# Tuning a nanobody against a Kitasatospora recombinase family protein

A protein surface that mixes charged and greasy side chains poses an awkward chemical problem. Its hydrophobic groups offer something to bury, but covering them can also strip water from nearby charges, which then need new partners. This site, on a recombinase family protein from an unclassified Kitasatospora, was such a surface: helices bearing leucines, arginines and a tryptophan, next to loops rich in acidic residues.

All structures and binding effects here were computed, not measured, and may be mistaken.

The target, possibly one domain of a larger protein: MQLANAASGWGSNSVTVASYVVSPGPGWPALQFSDCRAAAERHGWTVGREFTDYTPPGFERLDLGEQWRMTLRMAESGLLDGIVLHDLTTVTSDTQDYLTLVNWAADHCTFALVVNGGEYGRDHLIGRRPVTTTAVA

The starting nanobody: QVQLVESGGGLVQPGGSLRLSCAASGSISSFFSVGWYRQAPGEQRESVASMRSSGRTAYADSVKGRFTISRDNAKNTVALQMNSLKPEDTAVYYCHAFDLSSKGAAEYWGQGTQVTVSS

Computed backbone of the complex, before any changes:
């Protein structure tokens, strides 16, 4: 096996992602994380971290959840190659939010695979598809 | 680096009003969200009010109808108008901004301003 010369950023021998779920209830959202894992497996990606936020009944979601903000920072820093996001509407409230996420992912060479993209469909890819390991010629 | 500086805290009687202000060294309209958090002694920090770049606002149920978040893009400030104050509103209030841009995902926090509601 030839050595891969990894540059900073994303694109590695194996793609490692974080999964993110806004929990529908107070317990661990095992079903939603299972959906994210299945999506990652269809692409040959490894789920390295699972993040979740929960807003109790009767509370309005005030801002992006703390674990979503952490997920974004880890993907941007290269600690993870990208994100598997369960439901787009849990982190975007309008078209401007969506475009901000798209531009950020492109600018930082990362991606989010959205299991439920709403109007954008299922398994919707935001950002650049991860680069597979380049074989040395 | 963006700096956030809060002002306007103080001592007020129950039922009174205060207006907090947060001055930012960067353009406030460019942040993905800006908002206010508070922390009472021995408690976890909690979100109180937020505003997206679009102007969309959200509030904790405990302050709805009493608090109003606003921003002034010309003065580069975010304000929290707090009316009908209650003793349970006593806390250190922090300005918070989250940026999601070509410069990255970044959080900024002020140093906090004390609000005390007491007779």
């Amino acid at each position: 096996m030839q050595l891969a010369n990894a540059a900073s950023g994303w694109g590695s021998n194996s793609v490692t992602v974080a999964s993110y779920v806004v929990s529908p209830g107070p317990g661990w959202p095992a079903l939603q994380f299972s959906d994210c894992r299945a999506a990652a497996e269809r692409h040959g990606w490894t789920v390295g971290r699972e993040f979740t936020d929960y807003t109790p009944p009767g509370f309005e979601r005030l801002d992006l959840g703390e674990q979503w903000r952490m997920t974004l920072r880890m993907a941007e820093s290269g600690l993870l190659d990208g994100i598997v996001l369960h439901d787009l509407t849990t982190v975007t409230s309008d078209t401007q939010d969506y475009l901000t996420l798209v531009n950020w992912a492109a600018d930082h060479c990362t991606f989010a695979l959205v299991v439920n993209g709403g109007e954008y469909g299922r398994d919707h890819l935001i950002g650049r598809r991860p680069v597979t390991t380049t074989a040395v010629a | 680096q963006v700096q956030l500086v809060e002002s306007g805290g103080g001592l007020v009687q129950p039922g009174g009003s205060l207006r907090l202000s947060c001055a930012a060294s960067g353009s406030i309209s460019s942040f993905f969200s800006v908002g206010w958090y508070r922390q009472a002694p021995g408690e976890q920090r909690e979100s109180v009010a937020s505003m997206r770049s679009s102007g969309r606002t959200a509030y904790a149920d405990s302050v709805k109808g009493r608090f109003t978040i606003s921003r002034d893009n010309a003065k580069n400030t975010v304000a929290l108008q707090m009316n009908s104050l209650k003793p349970e509103d006593t806390a250190v209030y922090y300005c918070h901004a989250f940026d999601l841009s070509s410069k990255g995902a970044a959080e900024y926090w002020g140093q906090g301003t004390q609000v005390t509601v007491s007779s």

Residues are numbered sequentially along each chain, without an antibody numbering scheme. Each variant was made from, and compared with, the best design so far, called the template.

## G104K

Gly104, in the nanobody's CDR3 loop, made a backbone hydrogen bond to the target's His108. Changing it to lysine was predicted to be very harmful, and no reliable binding pose emerged. Glycine needs little room and allows unusual backbone angles, so a long side chain may have crowded or reshaped the loop.

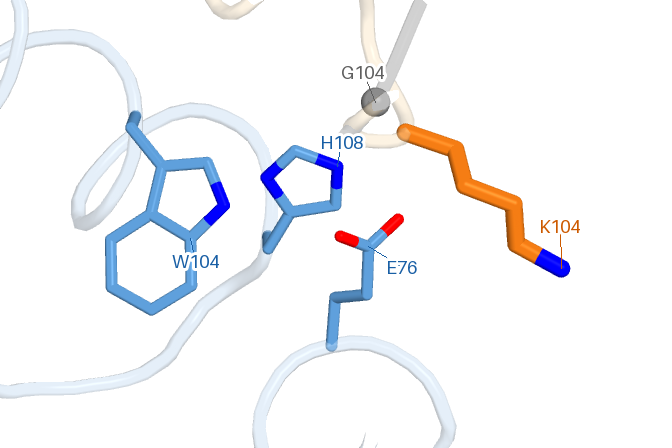
G104K near Glu76, Trp104 and His108, with the old side chain in gray, the new one in orange and target residues in blue. Here and below, any dashes link polar atoms that lie close in one sampled model; the text follows the consensus of the predictions, so the two can differ.

## S53M

Ser53 in CDR2 only grazed the target's Gln96. Methionine here was predicted to be helpful, and the variant became the template. The new side chain packed against Gln96, probably because it was long and flexible enough to reach a surface that serine left mostly uncovered.

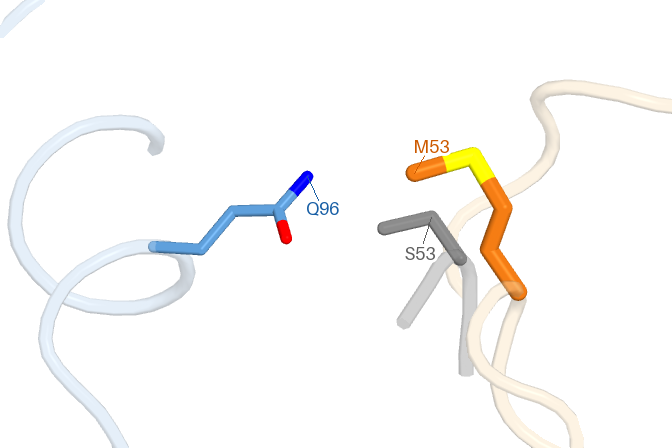
S53M beside the target's Gln96.

## E107Q

The nanobody's Glu107, in CDR3, formed salt bridges with Arg69 and Arg73 on a target helix. The prediction for glutamine was strongly harmful, with no dependable pose. Glutamine has nearly the shape of glutamate but is neutral, which suggested that the negative charge was what mattered.

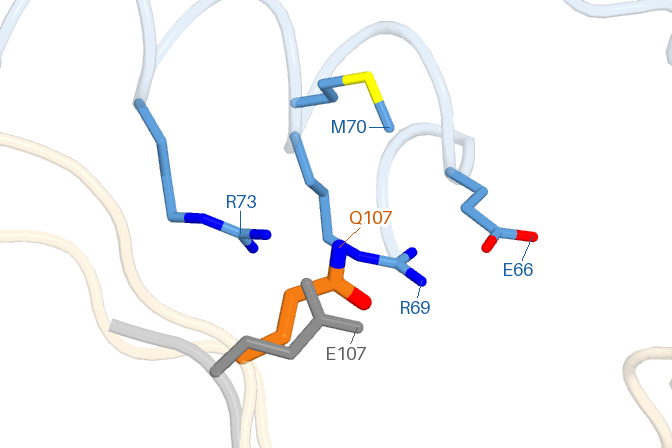
E107Q laid onto the template's pose, near the target's Glu66, Arg69, Met70 and Arg73.

## F32V

Phe32 in CDR1 rested against the target's Leu64 and Asp97. Shrinking it to valine was predicted to do serious harm, leaving the complex without a trustworthy model. Valine is also hydrophobic, but it likely could not fill the space the ring had occupied.

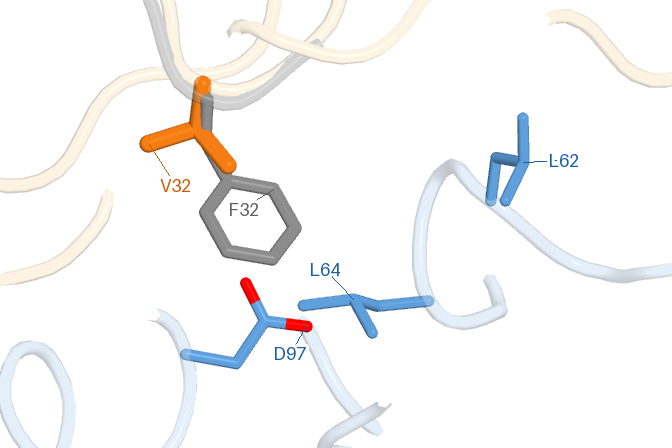
F32V placed on the template's pose, with the target's Leu62, Leu64 and Asp97.

## Y59Q/K103I

Both original residues were peripheral: Tyr59 in CDR2 brushed the target's Phe59, and Lys103 in CDR3 brushed its Glu76 and His108. Even so, the pair of changes was predicted to be very harmful, and no convincing pose was found. Such faint contacts did not explain the loss, and neither change could be blamed alone.

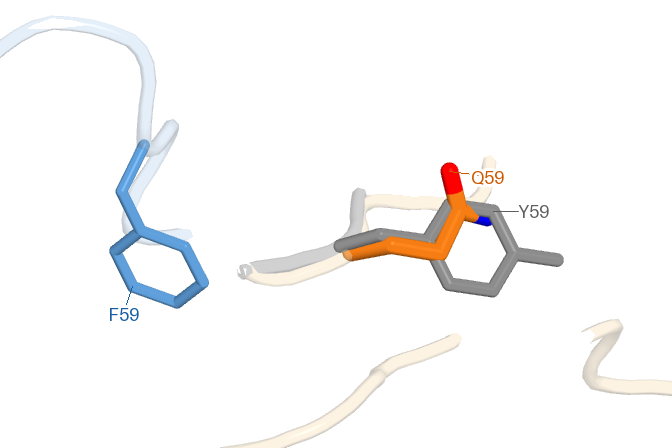
Y59Q overlaid on the template's pose, beside the target's Phe59.

## R52S

Arg52 in CDR2 packed against the target's Leu62, hydrogen-bonded to its backbone and formed a salt bridge with Asp97. Serine was predicted to be severely harmful, and the nanobody had no well-defined placement. A short, neutral side chain presumably could neither span those partners nor balance the acid.

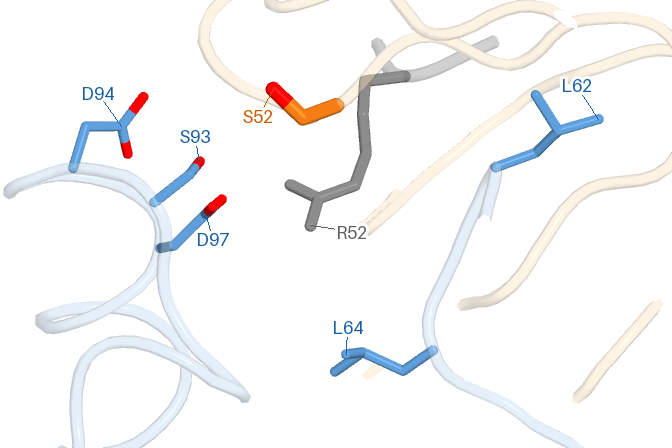
R52S among the target's Leu62, Leu64, Ser93, Asp94 and Asp97.

## R52Q

Glutamine offered a longer polar replacement for the same arginine, which linked the target's Leu62 and Asp97. It too was predicted to be very harmful and gave no reliable pose. Hydrogen-bonding ability was apparently not enough without arginine's charge and full reach.

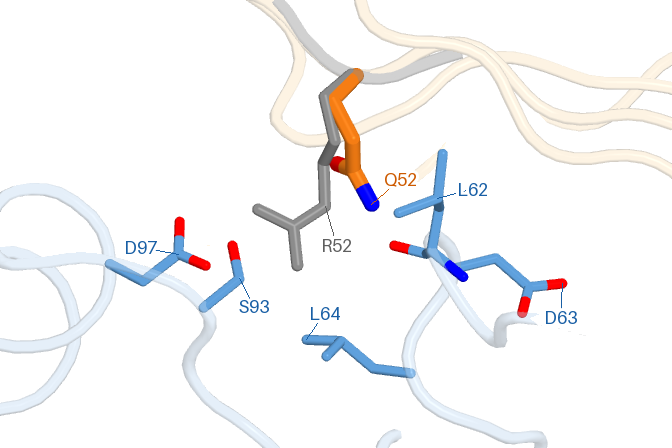
R52Q laid onto the template's pose, near the target's Leu62, Asp63, Ser93 and Asp97.

## E107Y

This change put tyrosine in place of the glutamate that paired with the target's Arg69 and Arg73. The predicted harm was large, and the docking became uncertain. Aromatic rings can stack with arginine, but here that seemed a poor substitute for a carboxylate, and the added bulk may not have fitted.

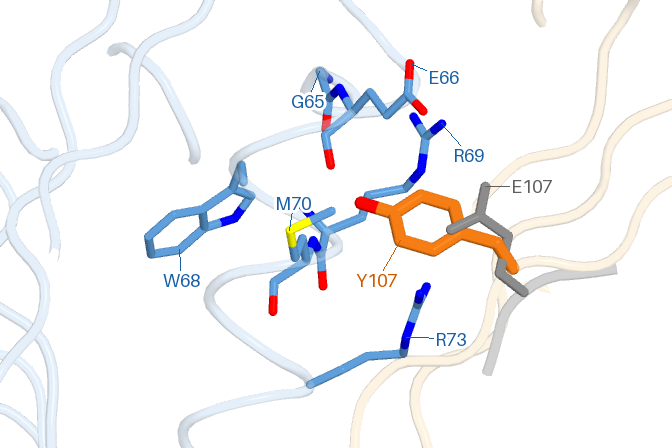
E107Y on the template's pose, with the target's Glu66, Trp68, Arg69 and Arg73.

## E107D

Aspartate shortened the acid facing the target's Arg69 and Arg73 by one carbon. This was predicted to be helpful and was carried into the template. Asp107 kept the salt bridges and packed against Arg69, although a hydrogen bond from the nanobody's Tyr37 to Arg69 disappeared. Together with the glutamine and tyrosine variants, this pointed to a need for negative charge, with the shorter, less flexible acid perhaps holding it in place more easily.

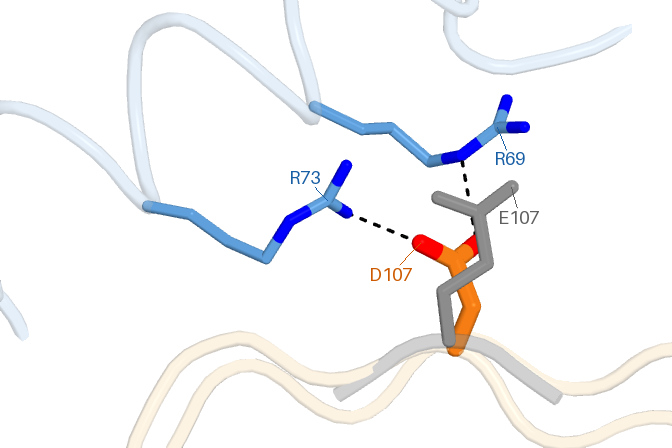
E107D facing the target's Arg69 and Arg73.

## S101W

Ser101 in CDR3 lay in light contact with the target's Trp104, Asp107 and His108. Tryptophan was predicted to be highly harmful, and no credible complex was obtained. The serine's sparse contacts need not have meant spare room: a large, rigid ring may have run into the target helix.

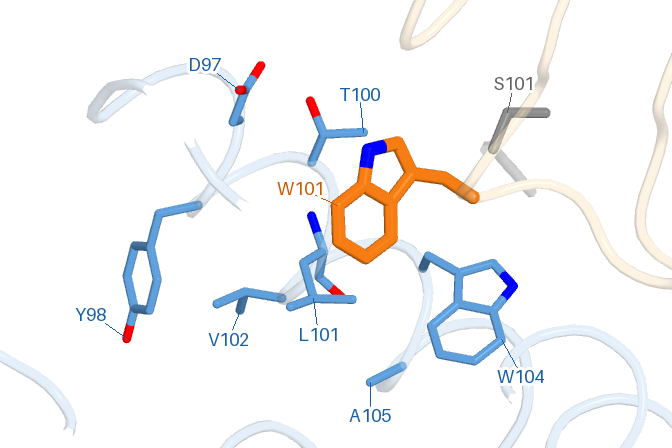
S101W set onto the template's pose, near the target's Asp97, Thr100, Leu101 and Trp104.

## R56T/A58T

In CDR2, Arg56 formed a salt bridge with the target's Glu60 and packed against Ser93, while Ala58 lay against Glu60 and Leu62. Making both threonine was predicted to be helpful, and this variant became the template.

Thr56 hydrogen-bonded to the target's Asp94, and Thr58 packed against Asp63. The neighboring framework also gained contacts: the nanobody's Ala60 met the target's Phe59, and its Asp61 packed against the target's Gly58 with a hydrogen bond between their backbones. A closer fit along this target loop may have outweighed the lost salt bridge, though the credit could not be divided between the threonines.

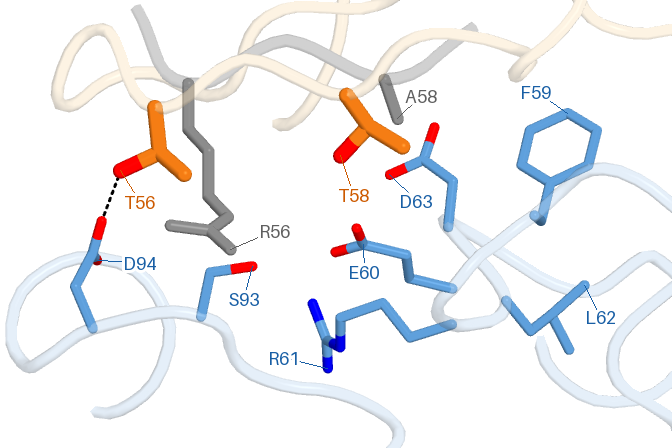
R56T/A58T with the target's Phe59, Glu60, Leu62, Asp63, Ser93 and Asp94.

## M53S/T56R

This variant restored the starting residues at Met53, which packed against the target's Gln96, and Thr56, which hydrogen-bonded to Asp94. The double reversal was predicted to be very harmful.

Ser53 hydrogen-bonded to Gln96, and Arg56 packed against Ser93 without regaining its salt bridge to Glu60. Nearby, the nanobody's Arg52 lost a hydrogen bond to Ser93 and its packing against Asp97, and Ser54 lost a backbone hydrogen bond to Gln96. The pair seemed to have unsettled the wider CDR2 network.

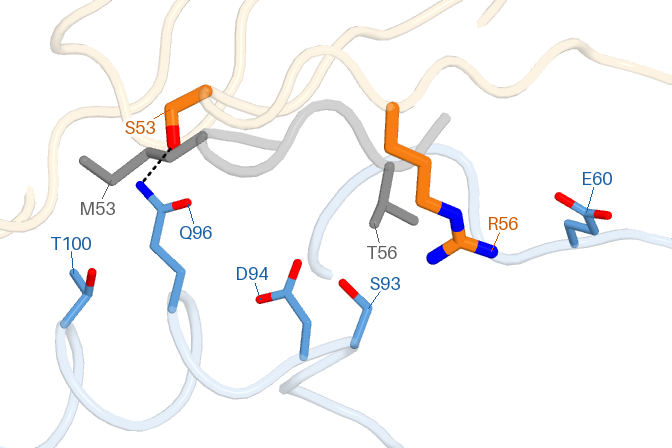
M53S/T56R near the target's Glu60, Ser93, Asp94 and Gln96.

## L100F/G104R

The nanobody's Leu100 sat against Leu72, Thr100, Leu101 and Trp104 of the target, while Gly104 by now only skimmed Glu76, Trp104 and His108. Enlarging both CDR3 residues was predicted to be strongly harmful.

Phe100 touched the same residues as leucine had, and Arg104 made just a glancing contact with Glu76. Hydrogen bonds were lost from the nanobody's Ser101 backbone to His108 and from Arg52 to Ser93. The extra bulk may have shifted the nanobody. The G104K result cast suspicion on the arginine, but phenylalanine was never tried alone.

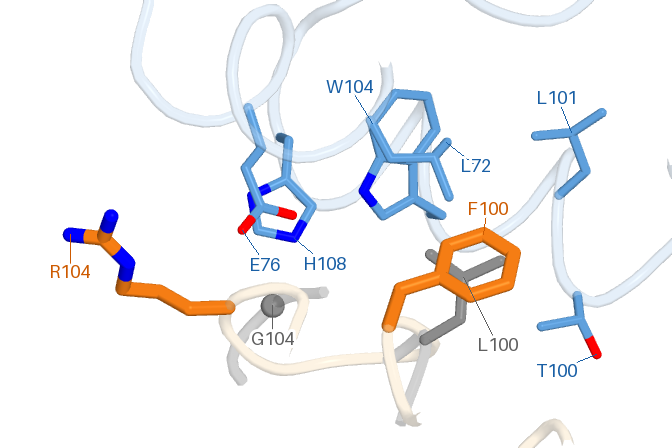
L100F/G104R with the target's Leu72, Glu76, Thr100, Leu101, Trp104 and His108.

## R52Y/Y59D

In this template, Arg52 formed salt bridges with the target's Asp63 and Asp97 and hydrogen bonds to Ser93 and the Asp63 backbone. Tyr59 still only brushed the target's Phe59. Changing them together was predicted to do substantial harm.

Tyr52 packed against the target's Arg61, Leu64 and Ser93 and hydrogen-bonded to the Leu62 backbone, while Asp59 remained marginal. Elsewhere, the nanobody's Tyr37, Ser47 and Thr58 gained contacts, but Ser54, Thr56 and Ala60 lost their holds on Gln96, Asp94 and Phe59. Losing the positive charge between the aspartates was a plausible cause, consistent with R52S and R52Q, though Y59D may have contributed.

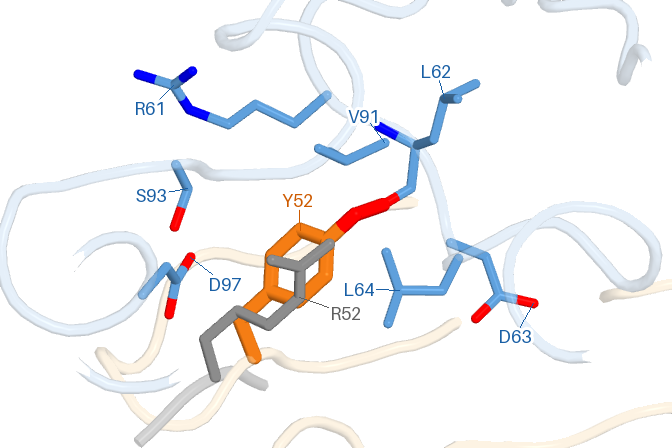
R52Y among the target's Arg61, Leu62, Asp63, Leu64, Ser93 and Asp97.

## Y59G

Here Tyr59, with its slight touch on the target's Phe59, was changed alone to glycine. This was predicted to be harmless, performing about as well as the template, which was kept. Gly59 made no consistent target contact, so the ring seemed dispensable. That hinted that K103I and R52Y had driven the losses in their pairs, although glycine could not show how glutamine or aspartate would behave.

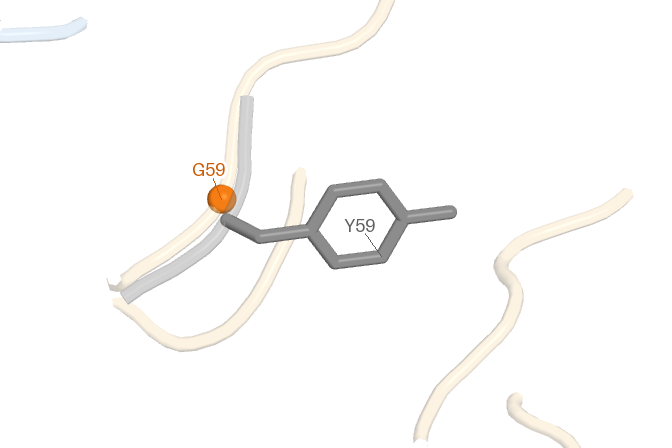
Y59G, with no target residue close enough to be drawn.

## F98V

Phe98 in CDR3 packed against the target's Leu64, Arg69 and Leu72. Valine was predicted to be very harmful and yielded no reliable pose. As at position 32, the smaller side chain probably left a hydrophobic gap.

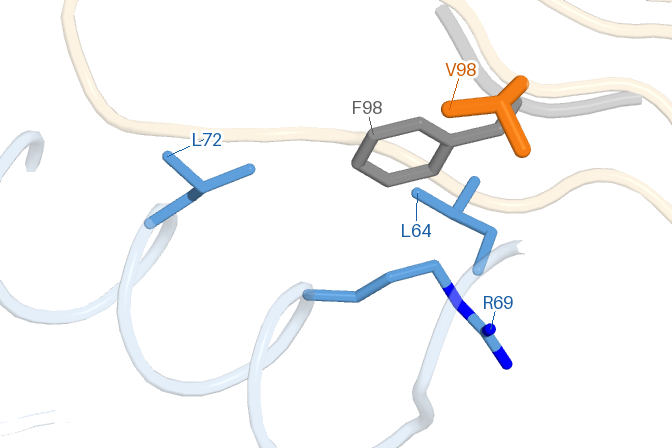
F98V laid onto the template's pose, with the target's Leu64, Arg69 and Leu72.

## S54P

Ser54 in CDR2 hydrogen-bonded to the target's Asp94 and, through its backbone, to Gln96. For proline, the prediction was severe harm, with no settled binding arrangement. Proline has neither a hydroxyl nor a backbone NH, and its ring restricts the backbone, any of which could have disrupted this stretch.

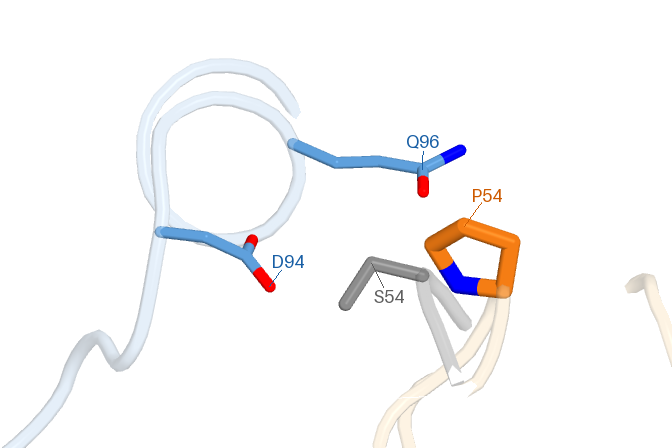
S54P placed on the template's pose, beside the target's Asp94 and Gln96.

## What this target wants from a binder

The best design carried S53M/R56T/A58T/E107D. It was predicted to bind far better than the starting nanobody, with a confidently modelled interface.

Its sequence: QVQLVESGGGLVQPGGSLRLSCAASGSISSFFSVGWYRQAPGEQRESVASMRMSGTTTYADSVKGRFTISRDNAKNTVALQMNSLKPEDTAVYYCHAFDLSSKGAADYWGQGTQVTVSS

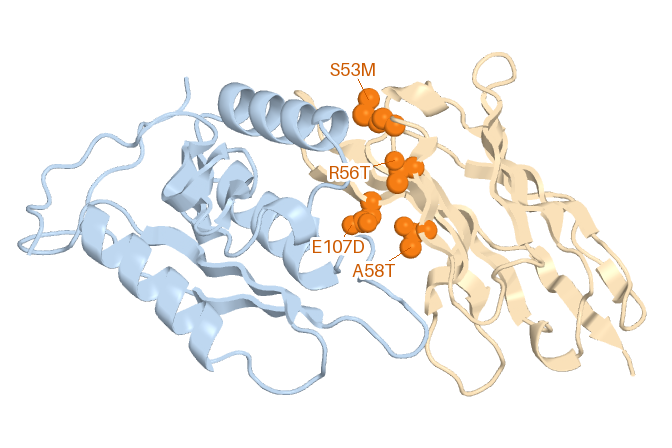
The whole final complex, with the target in pale blue, the nanobody in pale orange and the side chains that differ from the start as orange spheres.

The predictions favored a hydrophobic center held between complementary charges. The nanobody's Phe32 and Phe98, joined by Leu100, covered the target patch around Leu64, Leu72 and Trp104. On one side, position 107 needed an acid, preferably aspartate, for the target's Arg69 and Arg73. On the other, position 52 needed arginine for the target's Asp63 and Asp97.

Around that arginine, they favored methionine at 53 against the target's Gln96, serine at 54 for hydrogen bonds to Asp94 and Gln96, and the threonine pair at 56 and 58. The ring of the nanobody's Tyr59 appeared optional.

The predictions argued against neutralizing either key charge, shrinking the phenylalanines, putting proline at 54, or adding bulk at Ser101 and Gly104, where CDR3 ran past the target's His108.